Nanobody substitutions against a Chryseomicrobium aureum DUF3221 domain-containing protein

Target, the DUF3221 domain-containing protein of Chryseomicrobium aureum: MKMQWLYILVVIFFLAGCQQSTQGNDEMDYLTYEGTIAAVEDGRFLVVNGASEDDIETLEPLEIVLKHNKGVWFTYEALDELSTGMTVRVMHEGSEDSLPGYGEAVEVEVLQDVD

Starting nanobody binder (both chains numbered sequentially): EVQLVESGGGLVQPGGSLRLSCAASGRTFGTYIMGWYRQAPGKGRELVAGILNTSGFAGYADSVKGRFTISRDNAKNTLYLQMNSLRPEDTAVYYCAFIVFPKSGDPLRPYTYWGQGTLVTVSS

Predicted starting complex, target first:
Amino acid sequence: MKMQWLYILVVIFFLAGCQQSTQGNDEMDYLTYEGTIAAVEDGRFLVVNGASEDDIETLEPLEIVLKHNKGVWFTYEALDELSTGMTVRVMHEGSEDSLPGYGEAVEVEVLQDVD
Amino acid sequence: EVQLVESGGGLVQPGGSLRLSCAASGRTFGTYIMGWYRQAPGKGRELVAGILNTSGFAGYADSVKGRFTISRDNAKNTLYLQMNSLRPEDTAVYYCAFIVFPKSGDPLRPYTYWGQGTLVTVSS
């Protein structure tokens, strides 16, 4: 344990009441991907930026990817909380440069649930 | 195993047309996208157009919509890209690719068969 870690904790409580580090340091800077869930399957879910509710209702998942020329498969553990049609923000550390892309979700924020 | 061989690249003036061909040999099972990718100097590889083997649904990058047409001839096992109204920014190596989505094995990762590429140069 380094003494400098203790000094950082003391400063955090001074004004804003935040427990944040003071700069972009060794803390993981996650990327984000926003879009509509087009599919949920074994161990993964597909997110397509710009996909509409009509797309979800009328097209197969890979057709949605082709229509928008976008999309990323994310692996994730908490799939039972996710459904097609949700608008989400996915936190991740990067995705493969393919179509659809492939990455690992660290956290998922639901921006708009399905009715 | 699938092998893909591209042809039809060349030098063309702005506003011109080219038709790329991709002869496929071998067989792949399941769902796959038959696609044309391009890579300009110093840039990443991007999907230009793709067609889904199951439905025949075709999709295009915004930069080529209305100018390029992907098609296939299943009897000849050949994929085509008709490129019209070519612009200098279309200059790239064009690759035929099949992106395969296996039902088993490693279901978290599609894998891709690539051709060797054919150069398209659009220049005065």
């Amino acid at each position: 344990m380094k003494m400098q870690w203790l000094y950082i904790l003391v400063v955090i409580f001074f004004l804003a009441g935040c427990q944040q580090s003071t700069q972009g340091n060794d803390e993981m800077d996650y990327l984000t991907y926003e879009g509509t869930i087009a599919a949920v399957e074994d161990g993964r879910f597909l997110v397509v930026n710009g996909a509409s509710e009509d797309d979800i209702e009328t097209l197969e998942p890979l057709e949605i990817v082709l229509k928008h020329n976008k999309g990323v498969w994310f692996t994730y553990e908490a799939l039972d909380e996710l459904s097609t049609g949700m608008t989400v923000r996915v936190m991740h550390e990067g995705s493969e440069d393919s179509l659809p892309g492939y990455g690992e979700a660290v956290e998922v924020e639901v921006l708009q649930d399905v009715d | 195993e699938v092998q893909l061989v591209e042809s039809g690249g060349g030098l063309v003036q702005p506003g011109g047309s080219l038709r790329l061909s991709c002869a496929a040999s071998g067989r792949t099972f399941g769902t796959y996208i038959m696609g044309w990718y391009r890579q300009a100097p110093g840039k990443g590889r991007e999907l230009v157009a793709g067609i889904l083997n199951t439905s025949g649904f075709a999709g295009y990058a915004d930069s080529v919509k209305g100018r390029f047409t992907i098609s296939r001839d299943n009897a000849k096992n050949t994929l085509y890209l008709q490129m019209n109204s070519l612009r200098p920014e279309d200059t790239a190596v064009y690759y035929c690719a099949f992106i395969v989505f296996p039902k088993s094995g490693d279901p978290l990762r599609p894998y891709t068969y690539w051709g060797q590429g054919t150069l398209v140069t659009v220049s005065s």

All structures and effects on binding described here came from computation, and none was measured.

Mutant 1. The starting binder, as the first reference, received p.Gly59Leu in CDR2 and p.Arg109His in CDR3. Gly59 had grazed target Leu66, while Arg109 had formed a salt bridge with target Glu96 and rested against target Tyr102. The predicted verdict on the pair was greatly reduced binding. No reliable pose emerged. Histidine, shorter and mostly uncharged, would be a poor partner for Glu96, but the two substitutions could not be judged separately.

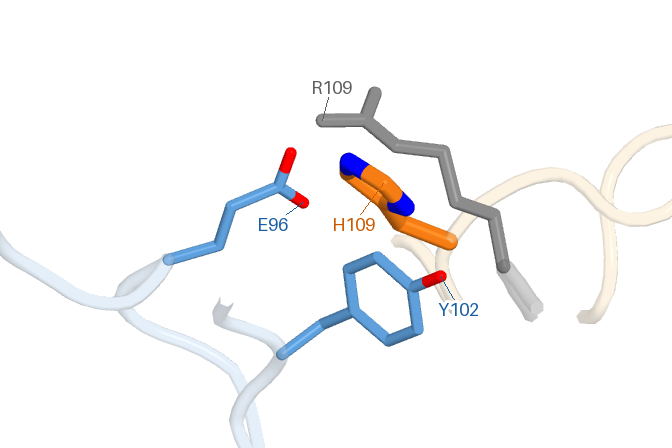
Close-up of p.Arg109His with target Glu96 and Tyr102, showing the old side chain in gray, the new one in orange and target residues in blue. In every panel, a dashed line is a polar contact in that particular model; the text follows the consensus of the predictions, so the two can differ.

Mutant 2. Two CDR2 neighbours were changed by p.Phe57Tyr and p.Ala58Pro. Phe57 had lain against target Leu59, Glu63, Leu66 and Lys67, and Ala58 had made no steady contact. After these substitutions, the predicted affinity was higher, and this mutant became the reference. Tyr57 kept all four partners and Pro58 brushed Leu66. In CDR3, Pro102 gained a backbone hydrogen bond to target Arg44, while Leu108 left target Tyr102. Tyrosine's hydroxyl may have suited the partly charged surface, or proline may have stiffened the backbone; neither was tested alone.

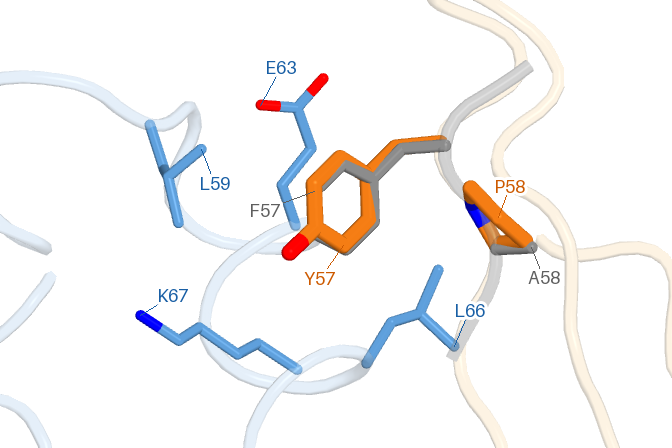
Close-up of p.Phe57Tyr and p.Ala58Pro with target Leu59, Glu63, Leu66 and Lys67.

Mutant 3. This mutant combined p.Ile33Tyr in CDR1 with p.Ser55Lys in CDR2. Ile33 had packed against target Leu66, and Ser55 had hydrogen-bonded to target Glu63. The expected effect on affinity was strongly detrimental. The binder could not be placed with confidence. Tyrosine may have been too bulky beside Leu66, or lysine too long to replace serine's bond, despite a charge complementary to Glu63.

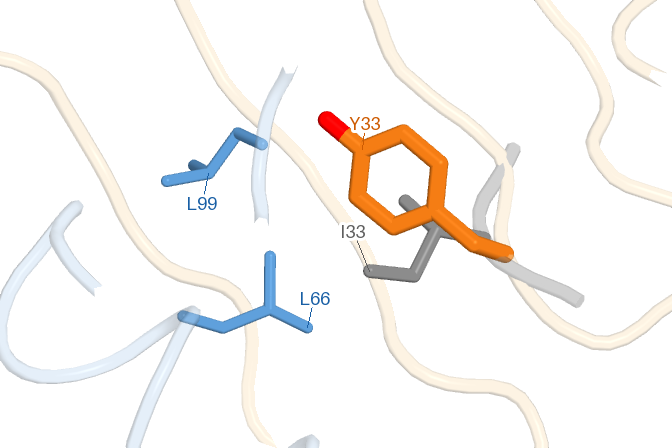
Close-up of p.Ile33Tyr, laid onto the earlier design's pose, with target Leu66 and Leu99.

Mutant 4. The substitutions p.Gly50Arg and p.Gly59Asp replaced two CDR2 glycines, each in slight contact with target Leu66. The mutant was predicted to bind far less avidly than the reference. Modelling gave no dependable complex. Both changes added bulk and charge near a hydrophobic target side chain, and either could have disrupted the fit.

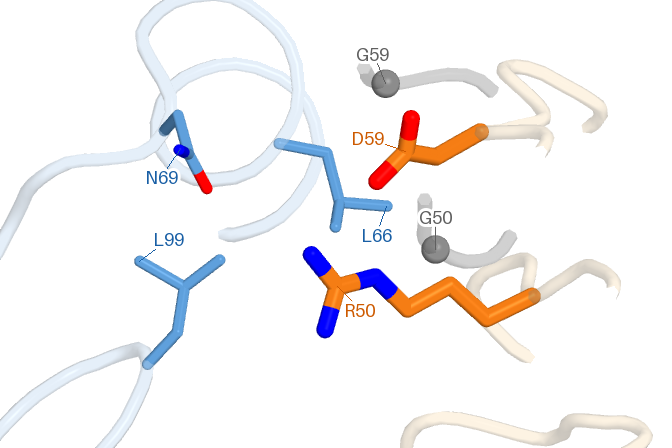
Close-up of p.Gly50Arg and p.Gly59Asp with target Leu66, Asn69 and Leu99.

Mutant 5. In CDR2, p.Leu52Asn replaced a leucine that had sat against Leu62 and Glu63 of the target helix. When it was introduced into the reference, modelled binding was greatly weakened. Asn52 only skimmed Leu62, Glu63 and Leu66, although binder Ile33 gained contact with Leu62. A polar amide was probably a poor replacement for leucine's hydrophobic cover over this face of the helix.

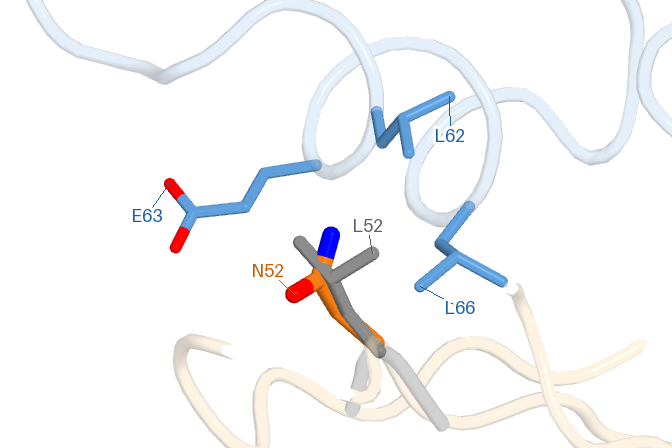
Close-up of p.Leu52Asn, with the old binder laid onto the new pose, beside target Leu62, Glu63 and Leu66.

Mutant 6. Here p.Tyr57His accompanied p.Arg109Thr. Tyr57 had spanned target Leu59, Glu63, Leu66 and Lys67, and Arg109 had engaged target Glu96 and Tyr102. Taken together, the substitutions were expected to make the binder hold the target far less tightly. His57 retained only faint contact with Glu63 and Leu66, and Thr109 kept Tyr102 without the salt bridge. Binder Ser55 lost its bond to Glu63, and Leu108 left target Gly43. New contacts from binder Tyr37 and Ile99 to target Leu99 apparently could not offset weakening at two separate sites.

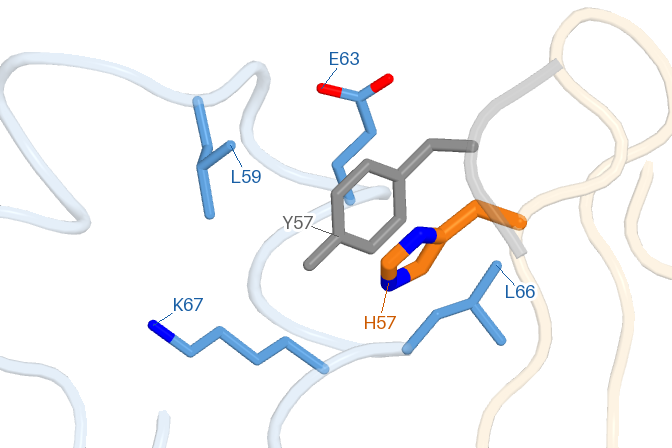
Close-up of p.Tyr57His with target Leu59, Glu63, Leu66 and Lys67.

Mutant 7. The single substitution p.Arg109Gly removed the side chain that had paired with target Glu96 and leaned on target Tyr102. The computed verdict was reduced binding. Gly109 hardly reached Tyr102, and neighbouring Leu108 lost its packing against target Gly43 and Arg44, along with its backbone hydrogen bond to Arg44. The arginine therefore seemed both to supply a charge pair and to position this stretch of CDR3.

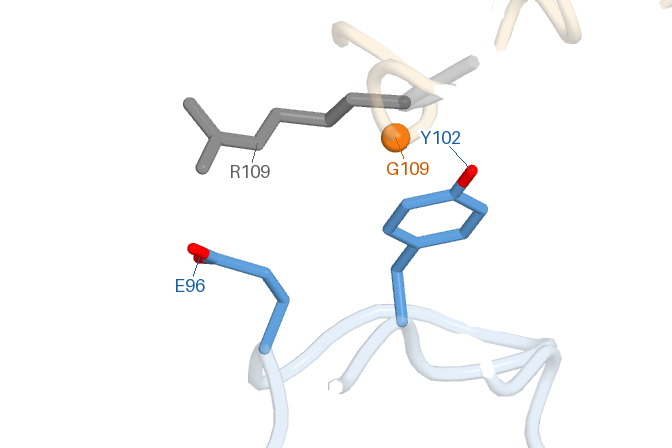
Close-up of p.Arg109Gly with target Glu96 and Tyr102.

Mutant 8. This mutant carried p.Ser55Gly and p.Phe101Gln. Ser55 had bonded to target Glu63, and Phe101 in CDR3 had lain against target Leu62 and Pro100. After both substitutions, the predicted affinity was lower. Gln101 kept both partners and added a hydrogen bond to target Trp73, whereas Gly55 merely grazed Glu63. Target Leu66 gained contact with binder Leu52 and lost it with Tyr57. The missing serine hydroxyl was a plausible cause, though a cost from glutamine could not be excluded.

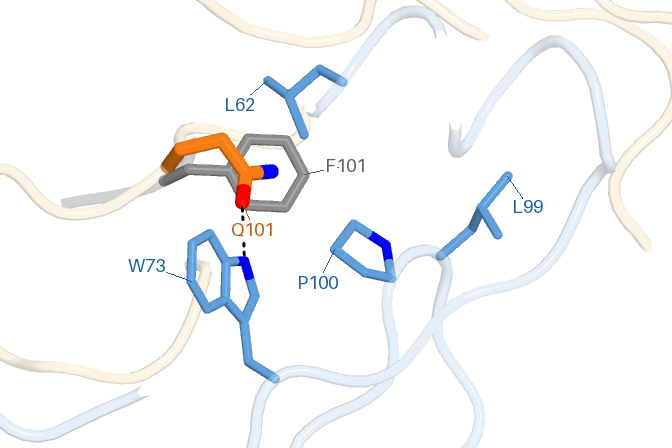
Close-up of p.Phe101Gln with target Leu62, Trp73, Leu99 and Pro100.

Mutant 9. With p.Phe101His, a smaller, more polar ring replaced the one that had touched target Leu62 and Pro100. The expected effect on affinity was beneficial, and the mutant became the reference, retaining Tyr57 and Pro58. His101 packed against Leu62 but no longer against Pro100, and binder Ile33 gained contact with target Leu99. The smaller ring may have let the surrounding surfaces settle together, although the contacts at position 101 did not themselves explain the gain.

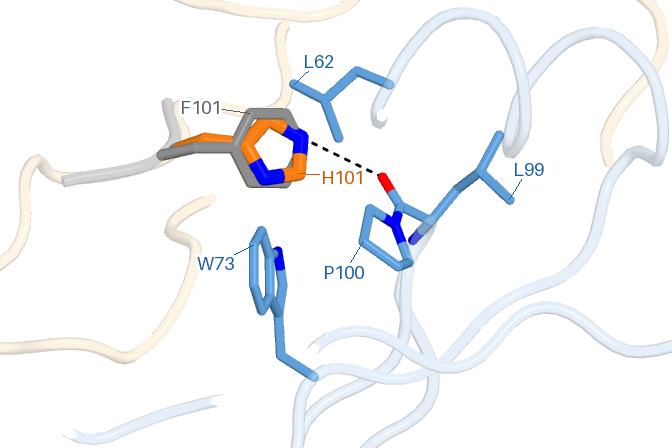
Close-up of p.Phe101His with target Leu62, Trp73, Leu99 and Pro100.

Mutant 10. In CDR3, p.Ile99Leu exchanged an isoleucine that had rested on target Leu99 for its isomer. The mutant was predicted to bind much less avidly than the reference. The new leucine met target Pro100 instead. Binder Ile33 lost target Leu99, His101 lost target Leu62, and Pro102 lost its backbone bond to target Arg44. Since size and hydrophobicity were conserved, isoleucine's branching next to the backbone probably mattered for seating the loop.

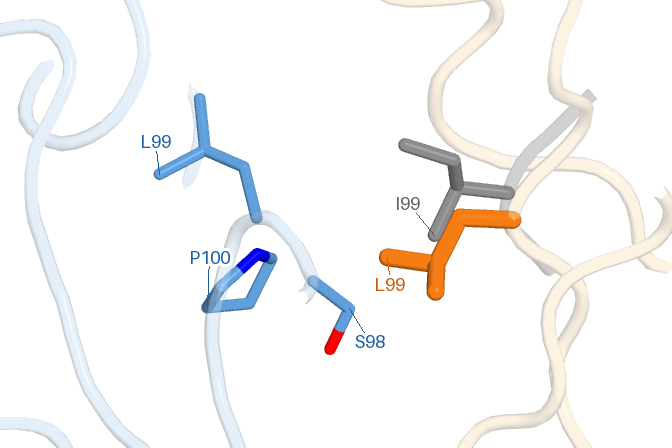
Close-up of p.Ile99Leu with target Ser98, Leu99 and Pro100.

Mutant 11. The CDR2 substitution p.Thr54Asn altered a residue with no lasting target contact. When it was made in the reference, modelled binding was sharply weakened. Asn54 found no steady partner either. Binder Leu52 and Leu108 gained contact with target Glu63 and Thr75, respectively, while Ile33 lost target Leu99. These shifts did not clearly account for so large an effect; threonine may have helped to shape the loop.

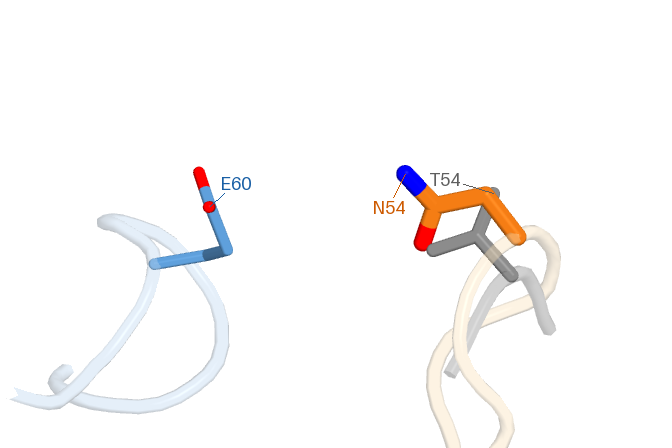
Close-up of p.Thr54Asn with target Glu60.

Mutant 12. The substitution p.Gly50Leu added a hydrophobic side chain where glycine had only just reached target Leu66. Taken alone, it was expected to leave the binder attached far less tightly. Leu50 packed against target Leu66 and Leu99, but binder Ile33 and framework Leu47 both lost their contact with that Leu99. The added bulk seemed to displace existing packing, suggesting that glycine's value lay in leaving room.

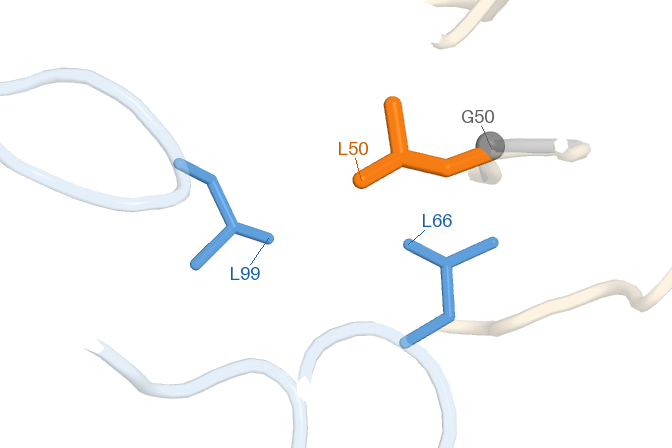
Close-up of p.Gly50Leu, with the old binder laid onto the new pose, beside target Leu66 and Leu99.

Mutant 13. This mutant paired p.Ile51Asp in CDR2 with p.Ser104Gly in CDR3. Ile51 had brushed target Leu66, and Ser104 had lacked a steady partner. The predicted verdict was severely reduced binding. No trustworthy pose was obtained. Isoleucine at this position usually faces the nanobody core, so aspartate may have disturbed the support for CDR2, though extra flexibility from Gly104 could also have contributed.

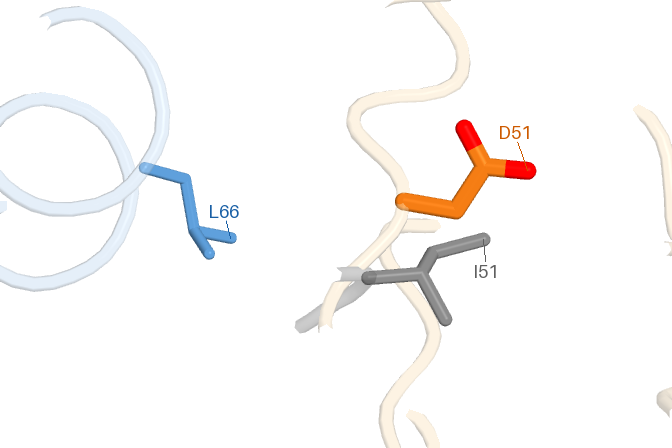
Close-up of p.Ile51Asp with target Leu66.

Mutant 14. With p.Gly59Arg, a long, basic side chain replaced a glycine that had lightly touched target Leu66. After the substitution, the computed affinity was lower. Arg59 lay against target Leu66, Lys67 and Asn69 and hydrogen-bonded to the Lys67 backbone. Binder Thr31 and Leu52 gained contact with target Leu62 and Glu63, respectively, but framework Leu47 lost target Leu99. Accommodating a side chain here may have shifted the binder at a cost that the new contacts did not repay.

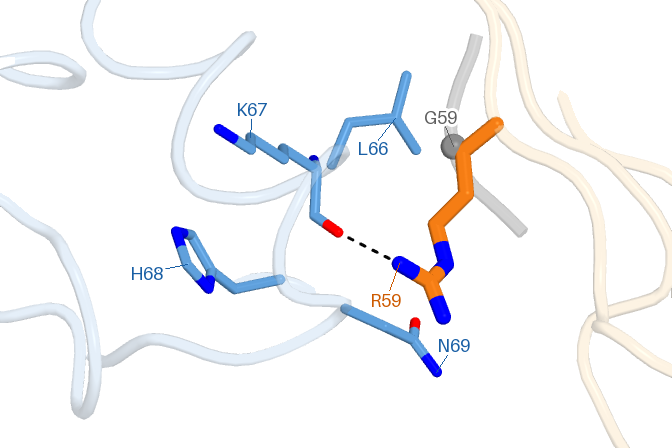
Close-up of p.Gly59Arg with target Leu66, Lys67, His68 and Asn69.

Mutant 15. The substitution p.Ser55Arg put a positive charge in place of the serine bonded to target Glu63. The expected effect on affinity was highly detrimental. Arg55 scarcely touched Glu63 and formed no salt bridge. Binder Tyr57 gained a backbone hydrogen bond to Glu63 but lost target Leu66, which Leu52 picked up, and Ile33 lost target Leu99. Together with the lysine and glycine mutants, this suggested that a short hydrogen-bond donor fitted better than a complementary charge.

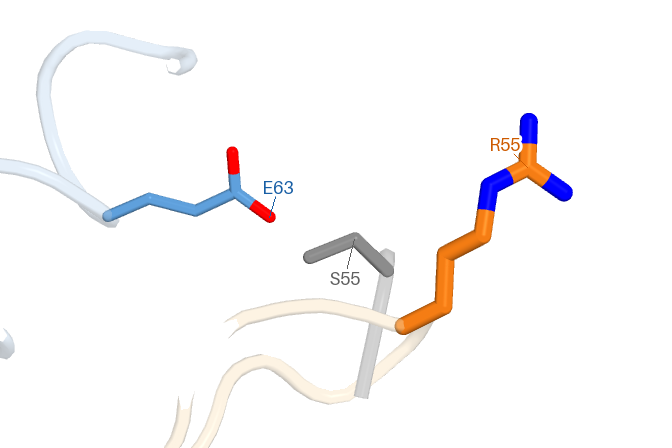
Close-up of p.Ser55Arg with target Glu63.

Mutant 16. Here p.Gly50Arg was combined with the reversion p.Tyr57Phe. Gly50 had grazed target Leu66, and Tyr57 had covered target Leu59, Glu63, Leu66 and Lys67. The mutant was predicted to bind far less avidly than the reference. Its placement on the target remained unresolved. Phenylalanine had made the same contacts in the starting binder, so crowding by Arg50 was the likelier cause, consistent with the leucine result at that position.

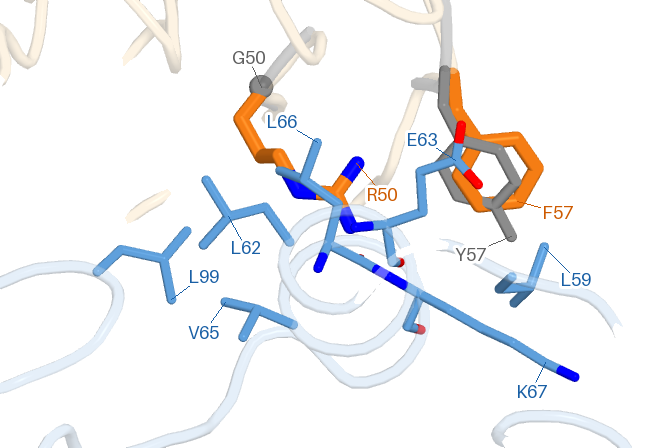
Close-up of p.Tyr57Phe and p.Gly50Arg, laid onto the earlier design's pose, with target residues including Leu62, Glu63, Leu66 and Leu99.

Mutant 17. In CDR3, p.Pro102Gly replaced the proline whose backbone had hydrogen-bonded to target Arg44. When it was introduced, modelled binding was weakened. Gly102 made no steady contact, and His101 lost target Leu62. Binder Tyr32 gained packing against target Leu62 and Pro100, and Asp106 bonded to target Tyr102. Glycine has the same backbone carbonyl, so proline's ring had probably served to hold that group in position.

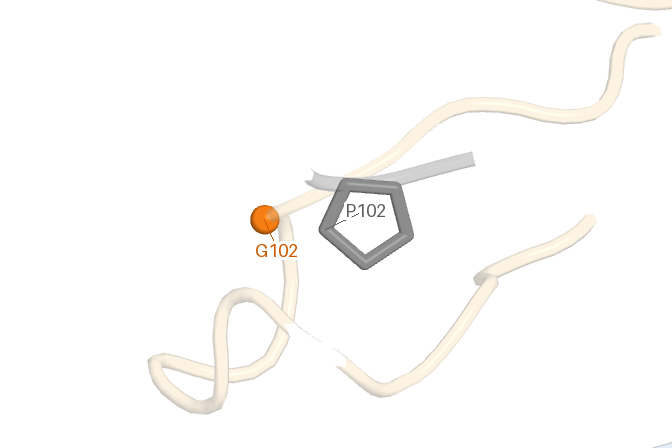
Close-up of p.Pro102Gly, with the old binder laid onto the new pose and no target residue near enough to draw.

Mutant 18. The reversion p.His101Phe was paired with p.Pro102Leu. His101 had rested against target Leu62, and Pro102 had bonded to target Arg44. Taken together, the substitutions were expected to give much looser binding than the reference. Phe101 only brushed Arg44, and Leu102 had no steady partner. Binder Arg109 also lost its packing against target Glu96. Removing the proline may again have let CDR3 rearrange, although undoing the histidine substitution could have shared the blame.

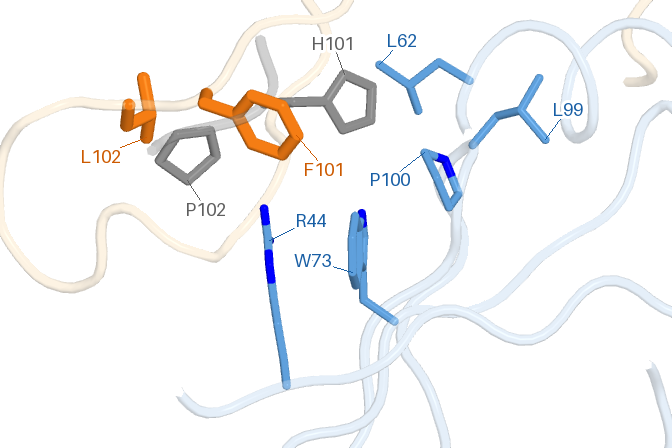
Close-up of p.His101Phe and p.Pro102Leu with target Arg44, Leu62, Trp73, Leu99 and Pro100.

The best design overall was mutant 9, carrying p.Phe57Tyr, p.Ala58Pro and p.Phe101His. It was predicted to bind far better than the starting nanobody, with moderate confidence in the modelled interface.

Final binder: EVQLVESGGGLVQPGGSLRLSCAASGRTFGTYIMGWYRQAPGKGRELVAGILNTSGYPGYADSVKGRFTISRDNAKNTLYLQMNSLRPEDTAVYYCAFIVHPKSGDPLRPYTYWGQGTLVTVSS

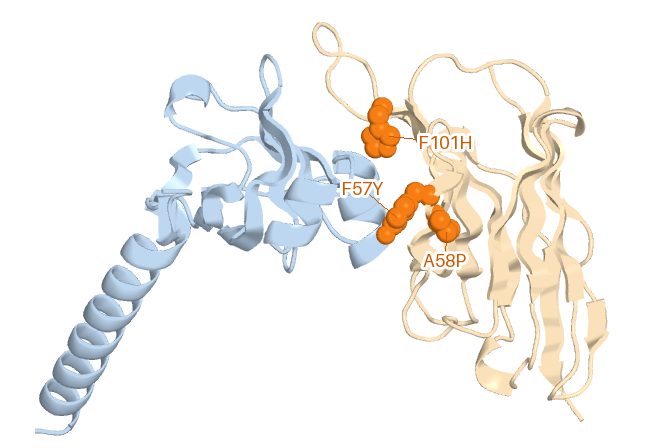
The whole final complex, with the target in pale blue, the binder in pale orange and side chains that differ from the start as orange spheres.

The predictions favored hydrophobic cover for target Leu62, Leu66 and Leu99, supplied by binder Ile33, Leu47, Leu52 and Ile99, with isoleucine preferred to leucine at 99. Along the target helix, they favored a large aromatic side chain at binder position 57 (tyrosine, introduced together with Pro58), a small hydroxyl at 55 for Glu63, and histidine over phenylalanine at 101 beside Leu62. Target Arg44 was met by the backbone of binder Pro102 and Leu108, where proline's rigidity seemed useful. Target Glu96 and Tyr102 were best served by the long, positively charged Arg109, with binder Pro110 also resting against Tyr102.

The predictions argued against filling the space at binder Gly50 or Gly59, putting asparagine at 52 or 54, placing a long basic residue at 55, and giving up Pro102 or Arg109. New contacts tended to bring no predicted benefit when they came at the expense of the packing around target Leu99.